How does an antibody grip a surface where greasy side chains sit among acidic ones? The site considered here, on a HicB-like antitoxin domain-containing protein from Chlamydomonas, posed that problem: its methionines and aromatic rings offered surface to bury, while its glutamates would be costly to strip of water. All structures here came from modelling, and every effect on binding was a prediction made from them, not a measurement.

Target sequence: MKVSFVGVHFVFGPEWNEIWVPDVGGACVMASSIDEAMADITSQLEACLEDYTDTGRDIPPASDEAKAMVKAADMLKDFQVEMPGAYPQPTAQHVVVVTCELMDGRDSANVPSSYVPSGPDKGKHQPIYAK

Starting antibody Fv: VH: EVQLVESGGGLVQPGGSLRLSCVASGFNFSLSIMNWVRQAPGKGLEWLSYIVLPTGMIYYADSVKGRFTISRDNAKNSMYLQMNSLRAEDTAVYYCVRSEMTPLPTGPYFTLDSWGQGTLVTVSS VL: DIVMTQSPLSLPVTPGEPASISCRSSQSLPNDSPIAVDWYLQKPGQSPQLLIYLDSNRASGVPDRFSGSGSGTDFTLKISRVEAEDVGVYYCMQGSINPTFGQGTRLEIK

A model of the two together, with the target as the first chain:
């Protein structure tokens, strides 16, 4: 079954892209390019959600774009306060939609109904697999 | 005072599993970056894994990817290393390490500023 | 992975004399960005401890006889006057995405 979450793509430098899925702890990646980050976050989100289903926990509900952006901004601020200079201010940040397939474990009844698609096409955030 | 205390080391047969623990105190664990580093007897240091606790971002060295799993329990100020499919070359002292992060233009740089005392893992028949 | 190569691997030193340890990275970062290097000391029977970070910054409590420098892919740790307490194994490390250590330099009093 397909599940989707809002991700926040931070650009911290010319070769420093991160995508955080704030609703799912551990669903985050860092890559030198946007295309690599989009490919990696799909696999990482899938792995994180499989840990939920493997341990009998319900998949977290997906936030809308506004709530996900606030959660991600709060996470960044909290980290920067504790470890000053840990992250630069991002030069850009974008909403992305991260969609992955869950193995048919329990059933589709655990799929969050709060899927939040990204806004109008904001470029090529779909995964491009280099390998 | 920063304290990092590893436990769970011991003797295990090849192909076996072992789970290491690290208990942290003296800093805000949930907003930290934690690492595992090992040192085979008479050998140098090898970084294995880190977790960025605010986000849960995890990376592994190629030598352990797919066999070792880093995890945490923020409520217990604890980090874990689940080691599966153990080999003789995994015999080492395993260190729990806190790092600082410095932004460089190409990405984060990690400095390993606080080290535990280590716990010995021996993989032998 | 970025390979860090140290020389010498063994460094016997007379007390009061200077010592120098070299470290070289196998490559720069993408777009020819420079590598940065940290230095660690492991004294006999102890865990490693940070000495120098980001090429030249001394960690808290590190005596000023320790200094670091770097250029491109070549890095140096210097001890202006070696003392008996400086015995141990010195490691350089690049701390980018996947940290990697040099093989270590054993400093001994001769």
């Amino acid at each position: 079954m397909k599940v989707s979450f809002v991700g926040v793509h931070f650009v911290f430098g010319p070769e420093w892209n991160e995508i955080w899925v704030p609703d799912v702890g551990g669903a985050c990646v860092m890559a030198s390019s946007i295309d690599e980050a989009m490919a990696d976050i799909t696999s990482q989100l899938e792995a994180c959600l499989e840990d939920y289903t493997d341990t009998g926990r319900d998949i977290p509900p997906a936030s809308d774009e506004a709530k996900a952006m606030v959660k991600a901004a709060d996470m960044l601020k909290d980290f920067q306060v504790e470890m000053p200079g840990a992250y630069p201010q991002p030069t850009a940040q974008h909403v992305v939609v991260v969609t992955c397939e869950l193995m048919d474990g329990r059933d589709s009844a655990n799929v969050p109904s709060s899927y939040v698609p990204s806004g109008p096409d904001k470029g090529k955030h779909q995964p491009i697999y280099a390998k | 005072e920063v304290q990092l205390v590893e436990s769970g080391g011991g003797l295990v047969q090849p192909g076996g599993s072992l789970r290491l623990s690290c208990v942290a105190s003296g800093f805000n664990f949930s907003l930290s970056i934690m690492n595992w580093v090992r040192q085979a007897p008479g050998k140098g240091l090898e970084w294995l894994s880190y977790i960025v606790l605010p986000t849960g971002m995890i990376y592994y060295a190629d030598s352990v990817k797919g066999r070792f799993t880093i995890s945490r329990d923020n409520a217990k100020n604890s980090m874990y290393l689940q080691m599966n499919s153990l080999r003789a070359e995994d015999t080492a002292v395993y260190y729990c390490v806190r790092s600082e992060m410095t932004p460089l233009p190409t990405g984060p740089y990690f400095t390993l500023d606080s080290w535990g005392q280590g716990t010995l893992v021996t993989v032998s028949s | 992975d970025i390979v860090m190569t140290q020389s010498p691997l063994s460094l016997p030193v007379t007390p009061g004399e200077p010592a120098s340890i070299s470290c070289r990275s196998s490559q720069s970062l993408p777009n020819d960005s420079p590598i940065a290097v940290d230095w660690y000391l492991q004294k006999p029977g102890q865990s490693p401890q940070l000495l120098i970070y980001l090429d030249s910054n001394r960690a808290s409590g590190v005596p000023d006889r320790f200094s670091g420098s770097g250029s491109g892919t070549d890095f140096t740790l210097k001890i202006s006057r070696v003392e008996a307490e400086d015995v141990g194994v010195y490691y350089c490390m690049q701390g980018s995405i996947n940290p990697t250590f040099g093989q270590g330099t054993r400093l001994e009093i001769k």

Antibody residues carry H: or L: for the heavy or light chain, numbered sequentially along each, and target residues have no prefix. At the start, CDR-H2 lay against the target's Cys28 to Met30 strand and helical Phe79, while CDR-H3 covered Trp16 and the Gly85 to Pro88 loop. Each variant was built on the best design so far, the incumbent, and compared with it.

The first variant, H:G56V/H:P108F, scored far below the starting design. H:Gly56 in CDR-H2 had grazed Gly26 and Cys28, and H:Pro108 in CDR-H3 had rested on Trp16 and Met30. The variant could not be placed reliably on the target. Glycine and proline both have unusual backbone preferences, so either mutation may have reshaped a loop as well as adding bulk.

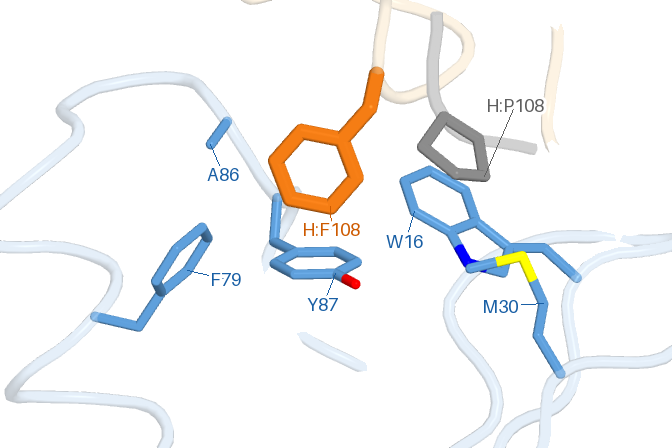
H:P108F beside Trp16, Met30 and Phe79, with the old side chain gray, the new one orange and target residues blue. The close-ups each come from a single predicted structure, whose polar contacts are dashed; the discussion ignores those that don't recur across predictions.

H:M101P/H:T102D/H:Y109S/L:N98S was also predicted to bind far worse. In CDR-H3, H:Met101 had leaned on Ala86 and Tyr87 and H:Thr102 had brushed Gly85, while the other two residues lacked lasting contacts. No dependable pose emerged. Proline may have strained the backbone, or aspartate may have brought an unpaired charge near the target loop.

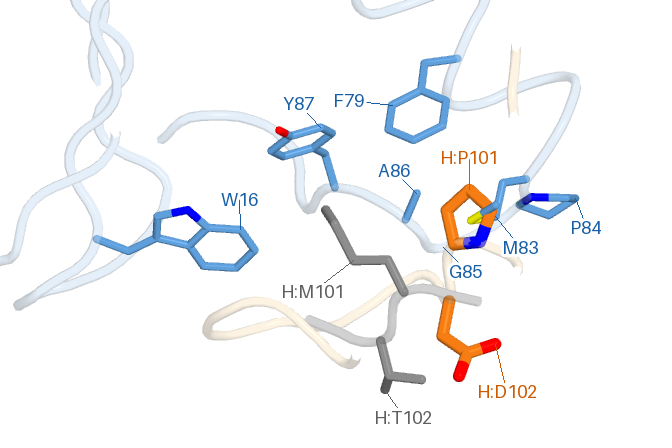
H:M101P/H:T102D overlaid on the earlier pose, near Gly85, Ala86 and Tyr87.

H:T55I/H:P103K fell far below the incumbent, and its binding mode was uncertain. H:Thr55 had touched Trp20 and Cys28 and formed a backbone hydrogen bond with Gly26. H:Pro103 had nestled against Trp16, Gly85 and Pro88, a largely nonpolar spot that would plausibly suit a compact ring better than a charged lysine.

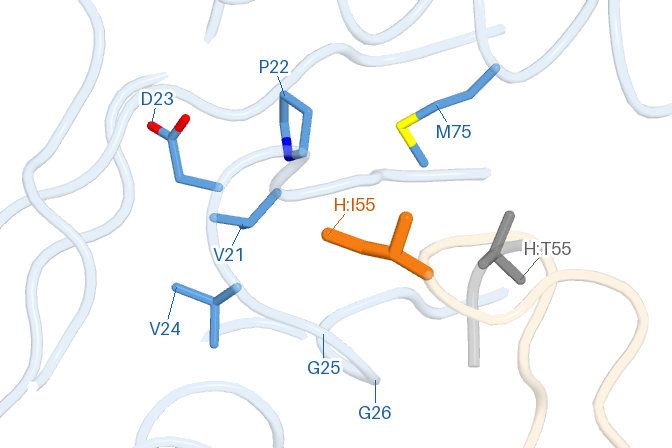
H:T55I with Val24, Gly25 and Gly26.

H:V52I/H:G107A scored above the starting design and became the incumbent. Each mutation added one carbon. In CDR-H3, alanine met Glu15 where glycine had only skimmed Trp16, and it may also have stiffened the loop. In CDR-H2, H:Ile52 gave up valine's contact with Phe79 and just reached Met30.

The whole pose shifted, bringing H:Tyr50 onto Met30, H:Pro54 onto Met83 and H:Thr55 onto Phe79, while CDR-H1 lost contacts with Asp78, Phe79 and Glu82. The gain may have come from this reseating, and neither mutation could be credited alone.

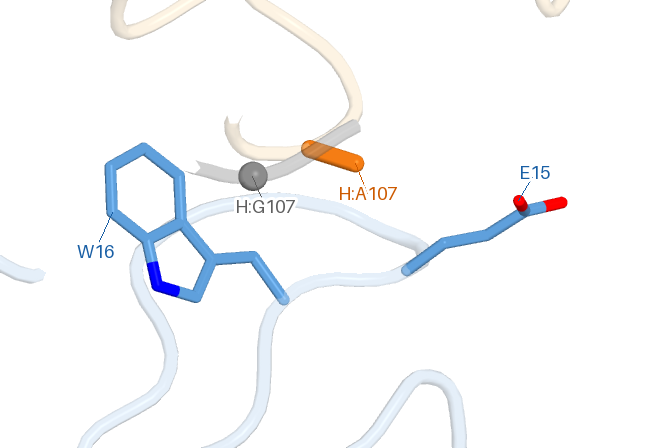
H:G107A next to Glu15 and Trp16.

Predicted binding was far worse for H:Y50K/H:M101L/H:P103Y/H:P108K, which had no trustworthy pose. H:Tyr50 and H:Pro108 had shared Met30, and all three mutated CDR-H3 residues had touched Trp16. Burying two lysines against such nonpolar partners would probably be costly, though the bulky tyrosine could also have interfered.

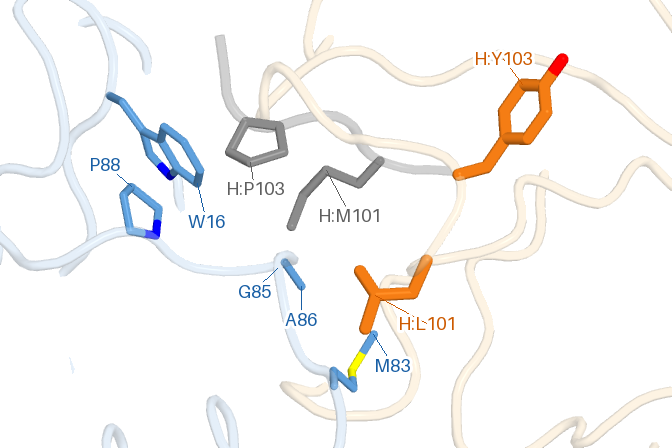
H:P103Y/H:M101L superimposed on the earlier pose, with Trp16, Ala86 and Pro88.

H:M57F/H:A107S scored far below the incumbent. H:Met57 had stretched across Glu18, Trp20, Cys28 and Val29, and H:Ala107 had sat against Glu15. The new contacts could not be established. A rigid ring may have fitted the strands less well than flexible methionine, but serine's added hydroxyl could not be excluded as the cause.

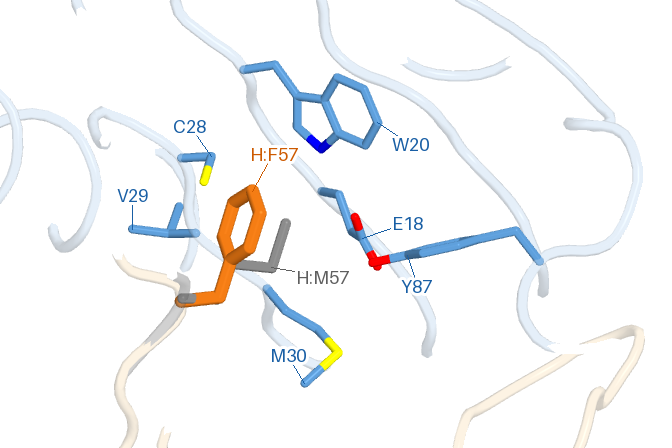
H:M57F laid onto the earlier pose, among Glu18, Trp20, Cys28 and Val29.

H:M57I/L:N31G came out about level with the incumbent and was not kept. Isoleucine held Glu18, Cys28 and Val29 and exchanged Trp20 for Met30, suggesting that a branched aliphatic chain suited these strands. The CDR-L1 position had no stable contact before or after. Elsewhere, H:Thr55 gained Trp20 and Cys28 while L:Ile97 lost Met30 and Ala31, changes that may have cancelled out.

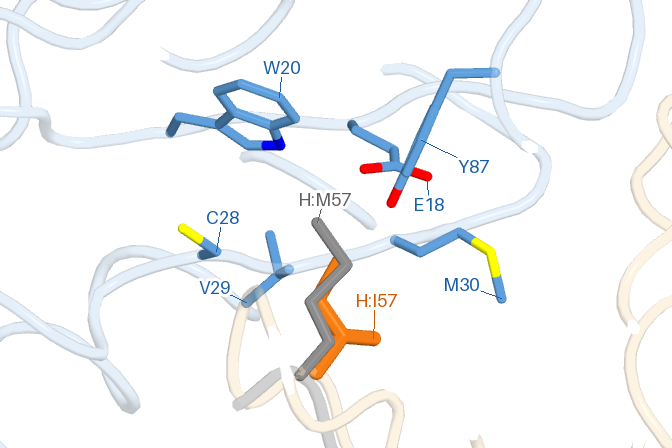
H:M57I with Glu18, Cys28, Val29 and Met30.

H:L31V/H:P54A/H:P108T/L:I97F was predicted to bind much worse, with no clear placement. H:Leu31 had been marginal, but H:Pro54 had covered Met83, H:Pro108 had met Trp16 and Met30, and L:Ile97 in CDR-L3 had lain against Met30 and Ala31. Removing two prolines may have loosened the loops, and phenylalanine may have crowded the strand.

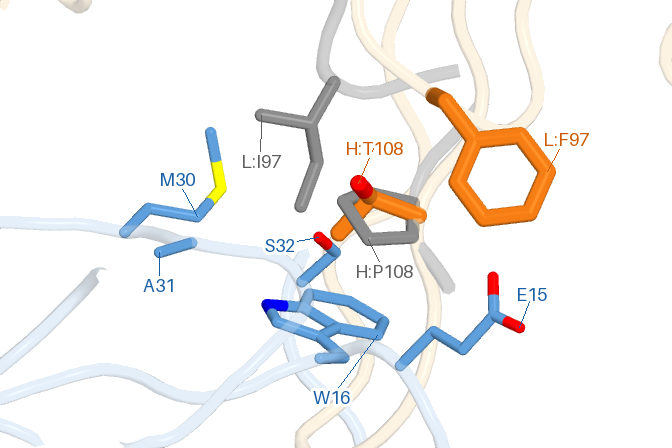
H:P108T/L:I97F overlaid on the earlier pose, near Trp16, Met30 and Ala31.

With H:N28T/H:P54L, predicted binding was essentially unchanged, and the incumbent stayed. Leucine extended proline's contact with Met83 to Phe79 and Glu82 on the helix, while the CDR-H1 position remained out of steady contact. The broader coverage brought no net benefit, perhaps because H:Met57 also lost Trp20.

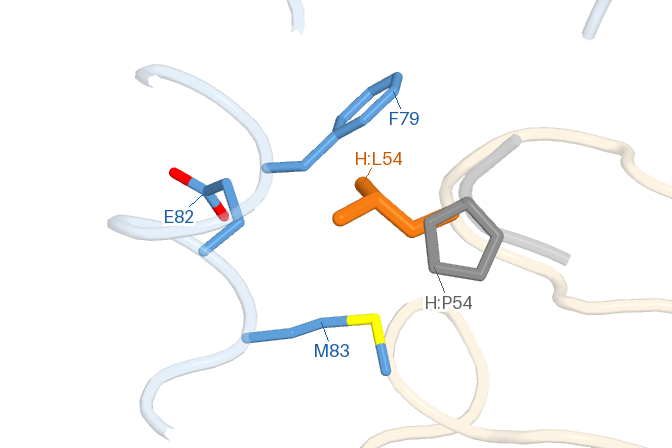
H:P54L beside Phe79, Glu82 and Met83.

H:P54D/H:F110Y scored far lower than the incumbent and yielded no credible complex. H:Pro54 and H:Phe110 had each contacted a methionine, Met83 and Met30 respectively. Both mutations added polarity at these greasy spots, and aspartate may also have been repelled by Glu82.

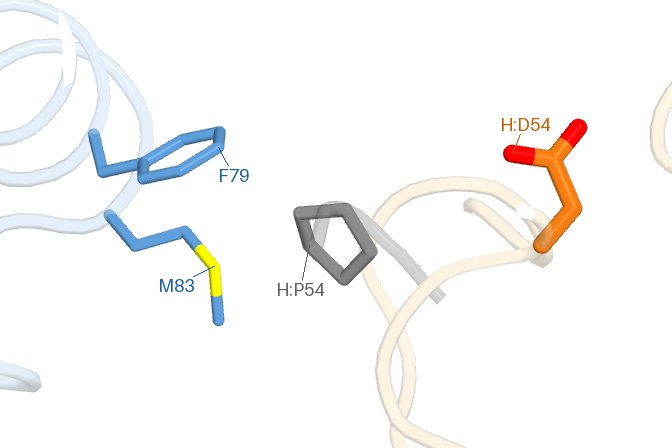
H:P54D set onto the earlier pose, with Phe79 and Met83.

H:Y50S/H:M57W/H:P108Y/L:I97Y likewise landed far below the incumbent. H:Tyr50, H:Pro108 and L:Ile97 had all converged on Met30, with H:Met57 alongside on Cys28 and Val29. The new arrangement was unresolved, but removing one ring and adding three could have left both a gap and clashes along that strand.

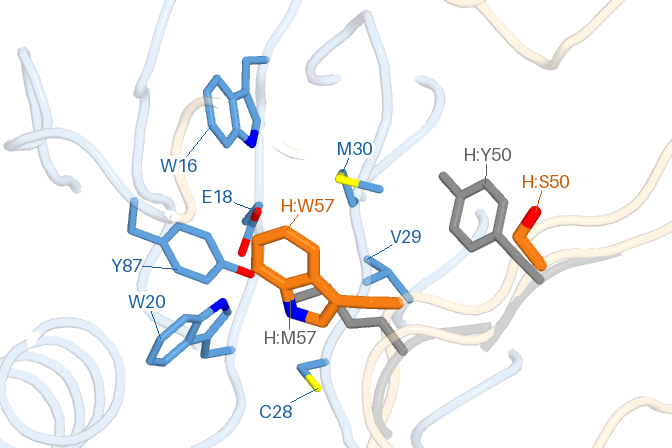
H:M57W/H:Y50S superimposed on the earlier pose, near Trp20, Cys28 and Met30.

For H:L31F/H:P54R/H:Y59D/H:F110W, the prediction was much worse binding. H:Leu31 had lightly touched Glu82 and Met83, and H:Tyr59 had skirted Met30 and Asp40, while H:Pro54 and H:Phe110 had held their methionines. Without a reliable pose, the explanation stayed tentative: aspartate near Asp40 risked repulsion, and the three larger side chains risked crowding.

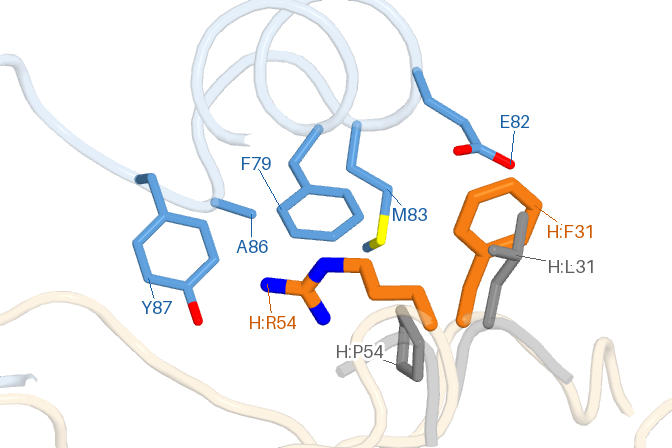
H:P54R/H:L31F with Phe79, Glu82 and Met83.

H:P54L/H:M57I/H:M101I/H:Y109S was predicted to bind better, and all four mutations were carried forward. H:Leu54 again added Phe79 and Glu82 to Met83. H:Ile57 left Glu18 and Trp20 to lie along Cys28, Val29 and Met30, and nearby H:Tyr59 gained Glu36. H:Ile101 kept Ala86 but lost Trp16, and H:Ser109, like the tyrosine before it, made no persistent contact.

Both CDR-H2 mutations had appeared in neutral variants, so the gain may have needed them together or come from CDR-H3. The contacts did not settle which. H:Y109S had earlier belonged to a much poorer variant, a reminder that a group's result need not apply to each member.

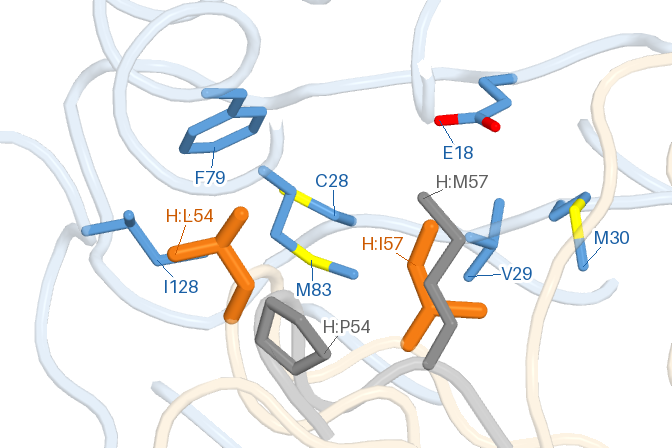
H:M57I/H:P54L with Cys28, Val29, Met30, Phe79 and Met83.

H:L54S/H:I57F/H:P105L/H:A107F scored far below the new incumbent and could not be positioned with confidence. Serine removed the leucine that had spanned Phe79, Glu82 and Met83, and a ring again replaced the aliphatic chain on Cys28 and Val29. In CDR-H3, H:Pro105 had grazed Phe12 to Pro14 and H:Ala107 had met Glu15, where there may have been little room for larger residues.

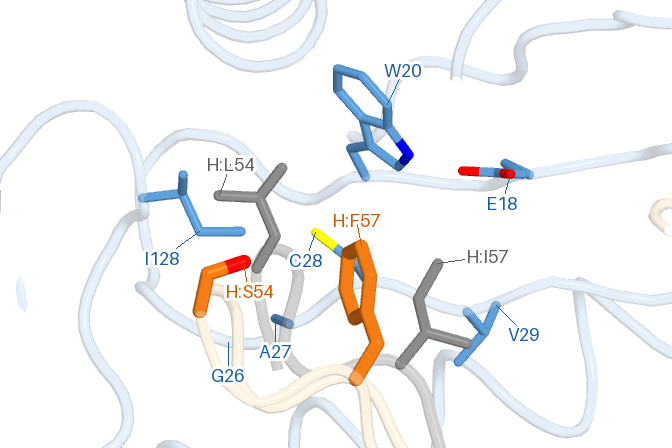
H:I57F/H:L54S laid onto the earlier pose, near Glu18, Trp20, Cys28 and Val29.

The best design overall was H:V52I/H:P54L/H:M57I/H:M101I/H:G107A/H:Y109S, which had a confidently modelled interface and was predicted to bind far better than the start.

Final sequence: VH: EVQLVESGGGLVQPGGSLRLSCVASGFNFSLSIMNWVRQAPGKGLEWLSYIILLTGIIYYADSVKGRFTISRDNAKNSMYLQMNSLRAEDTAVYYCVRSEITPLPTAPSFTLDSWGQGTLVTVSS VL: DIVMTQSPLSLPVTPGEPASISCRSSQSLPNDSPIAVDWYLQKPGQSPQLLIYLDSNRASGVPDRFSGSGSGTDFTLKISRVEAEDVGVYYCMQGSINPTFGQGTRLEIK

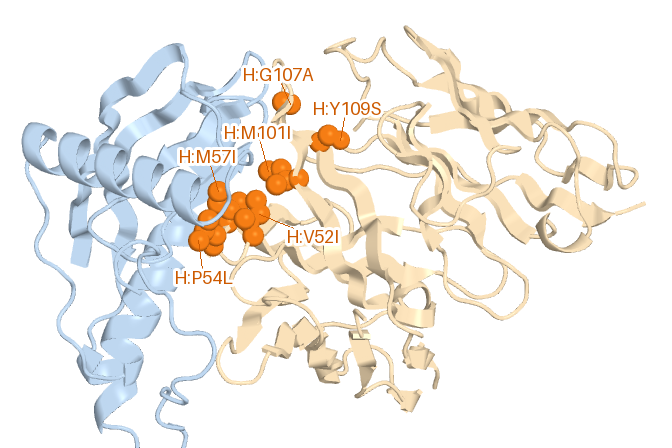
The whole final complex, with the target pale blue, the antibody pale orange and side chains that differ from the start as orange spheres.

The predictions favored moderately sized nonpolar side chains over the target's greasy patches: H:Leu54 on Phe79 and Met83, with H:Thr55 beside it, and H:Ile57 along Cys28 to Met30. Met30 was a hub, also enclosed by the rings of H:Tyr50 and H:Phe110 and by L:Ile97. In CDR-H3 they favored compact residues, with H:Pro103 and H:Pro108 on Trp16, H:Ile101 on Ala86 and H:Ala107 on Glu15. Hydrogen bonds came from neutral partners, H:Tyr59 to Glu36 and H:Thr106 to Glu15, the latter backbone to backbone.

The predictions disfavored variants that put charges on the nonpolar patches, placed aromatic rings at H:57 or L:97, or replaced either proline on Trp16. Because those mutations always came with others, they were patterns to avoid rather than individually proven faults.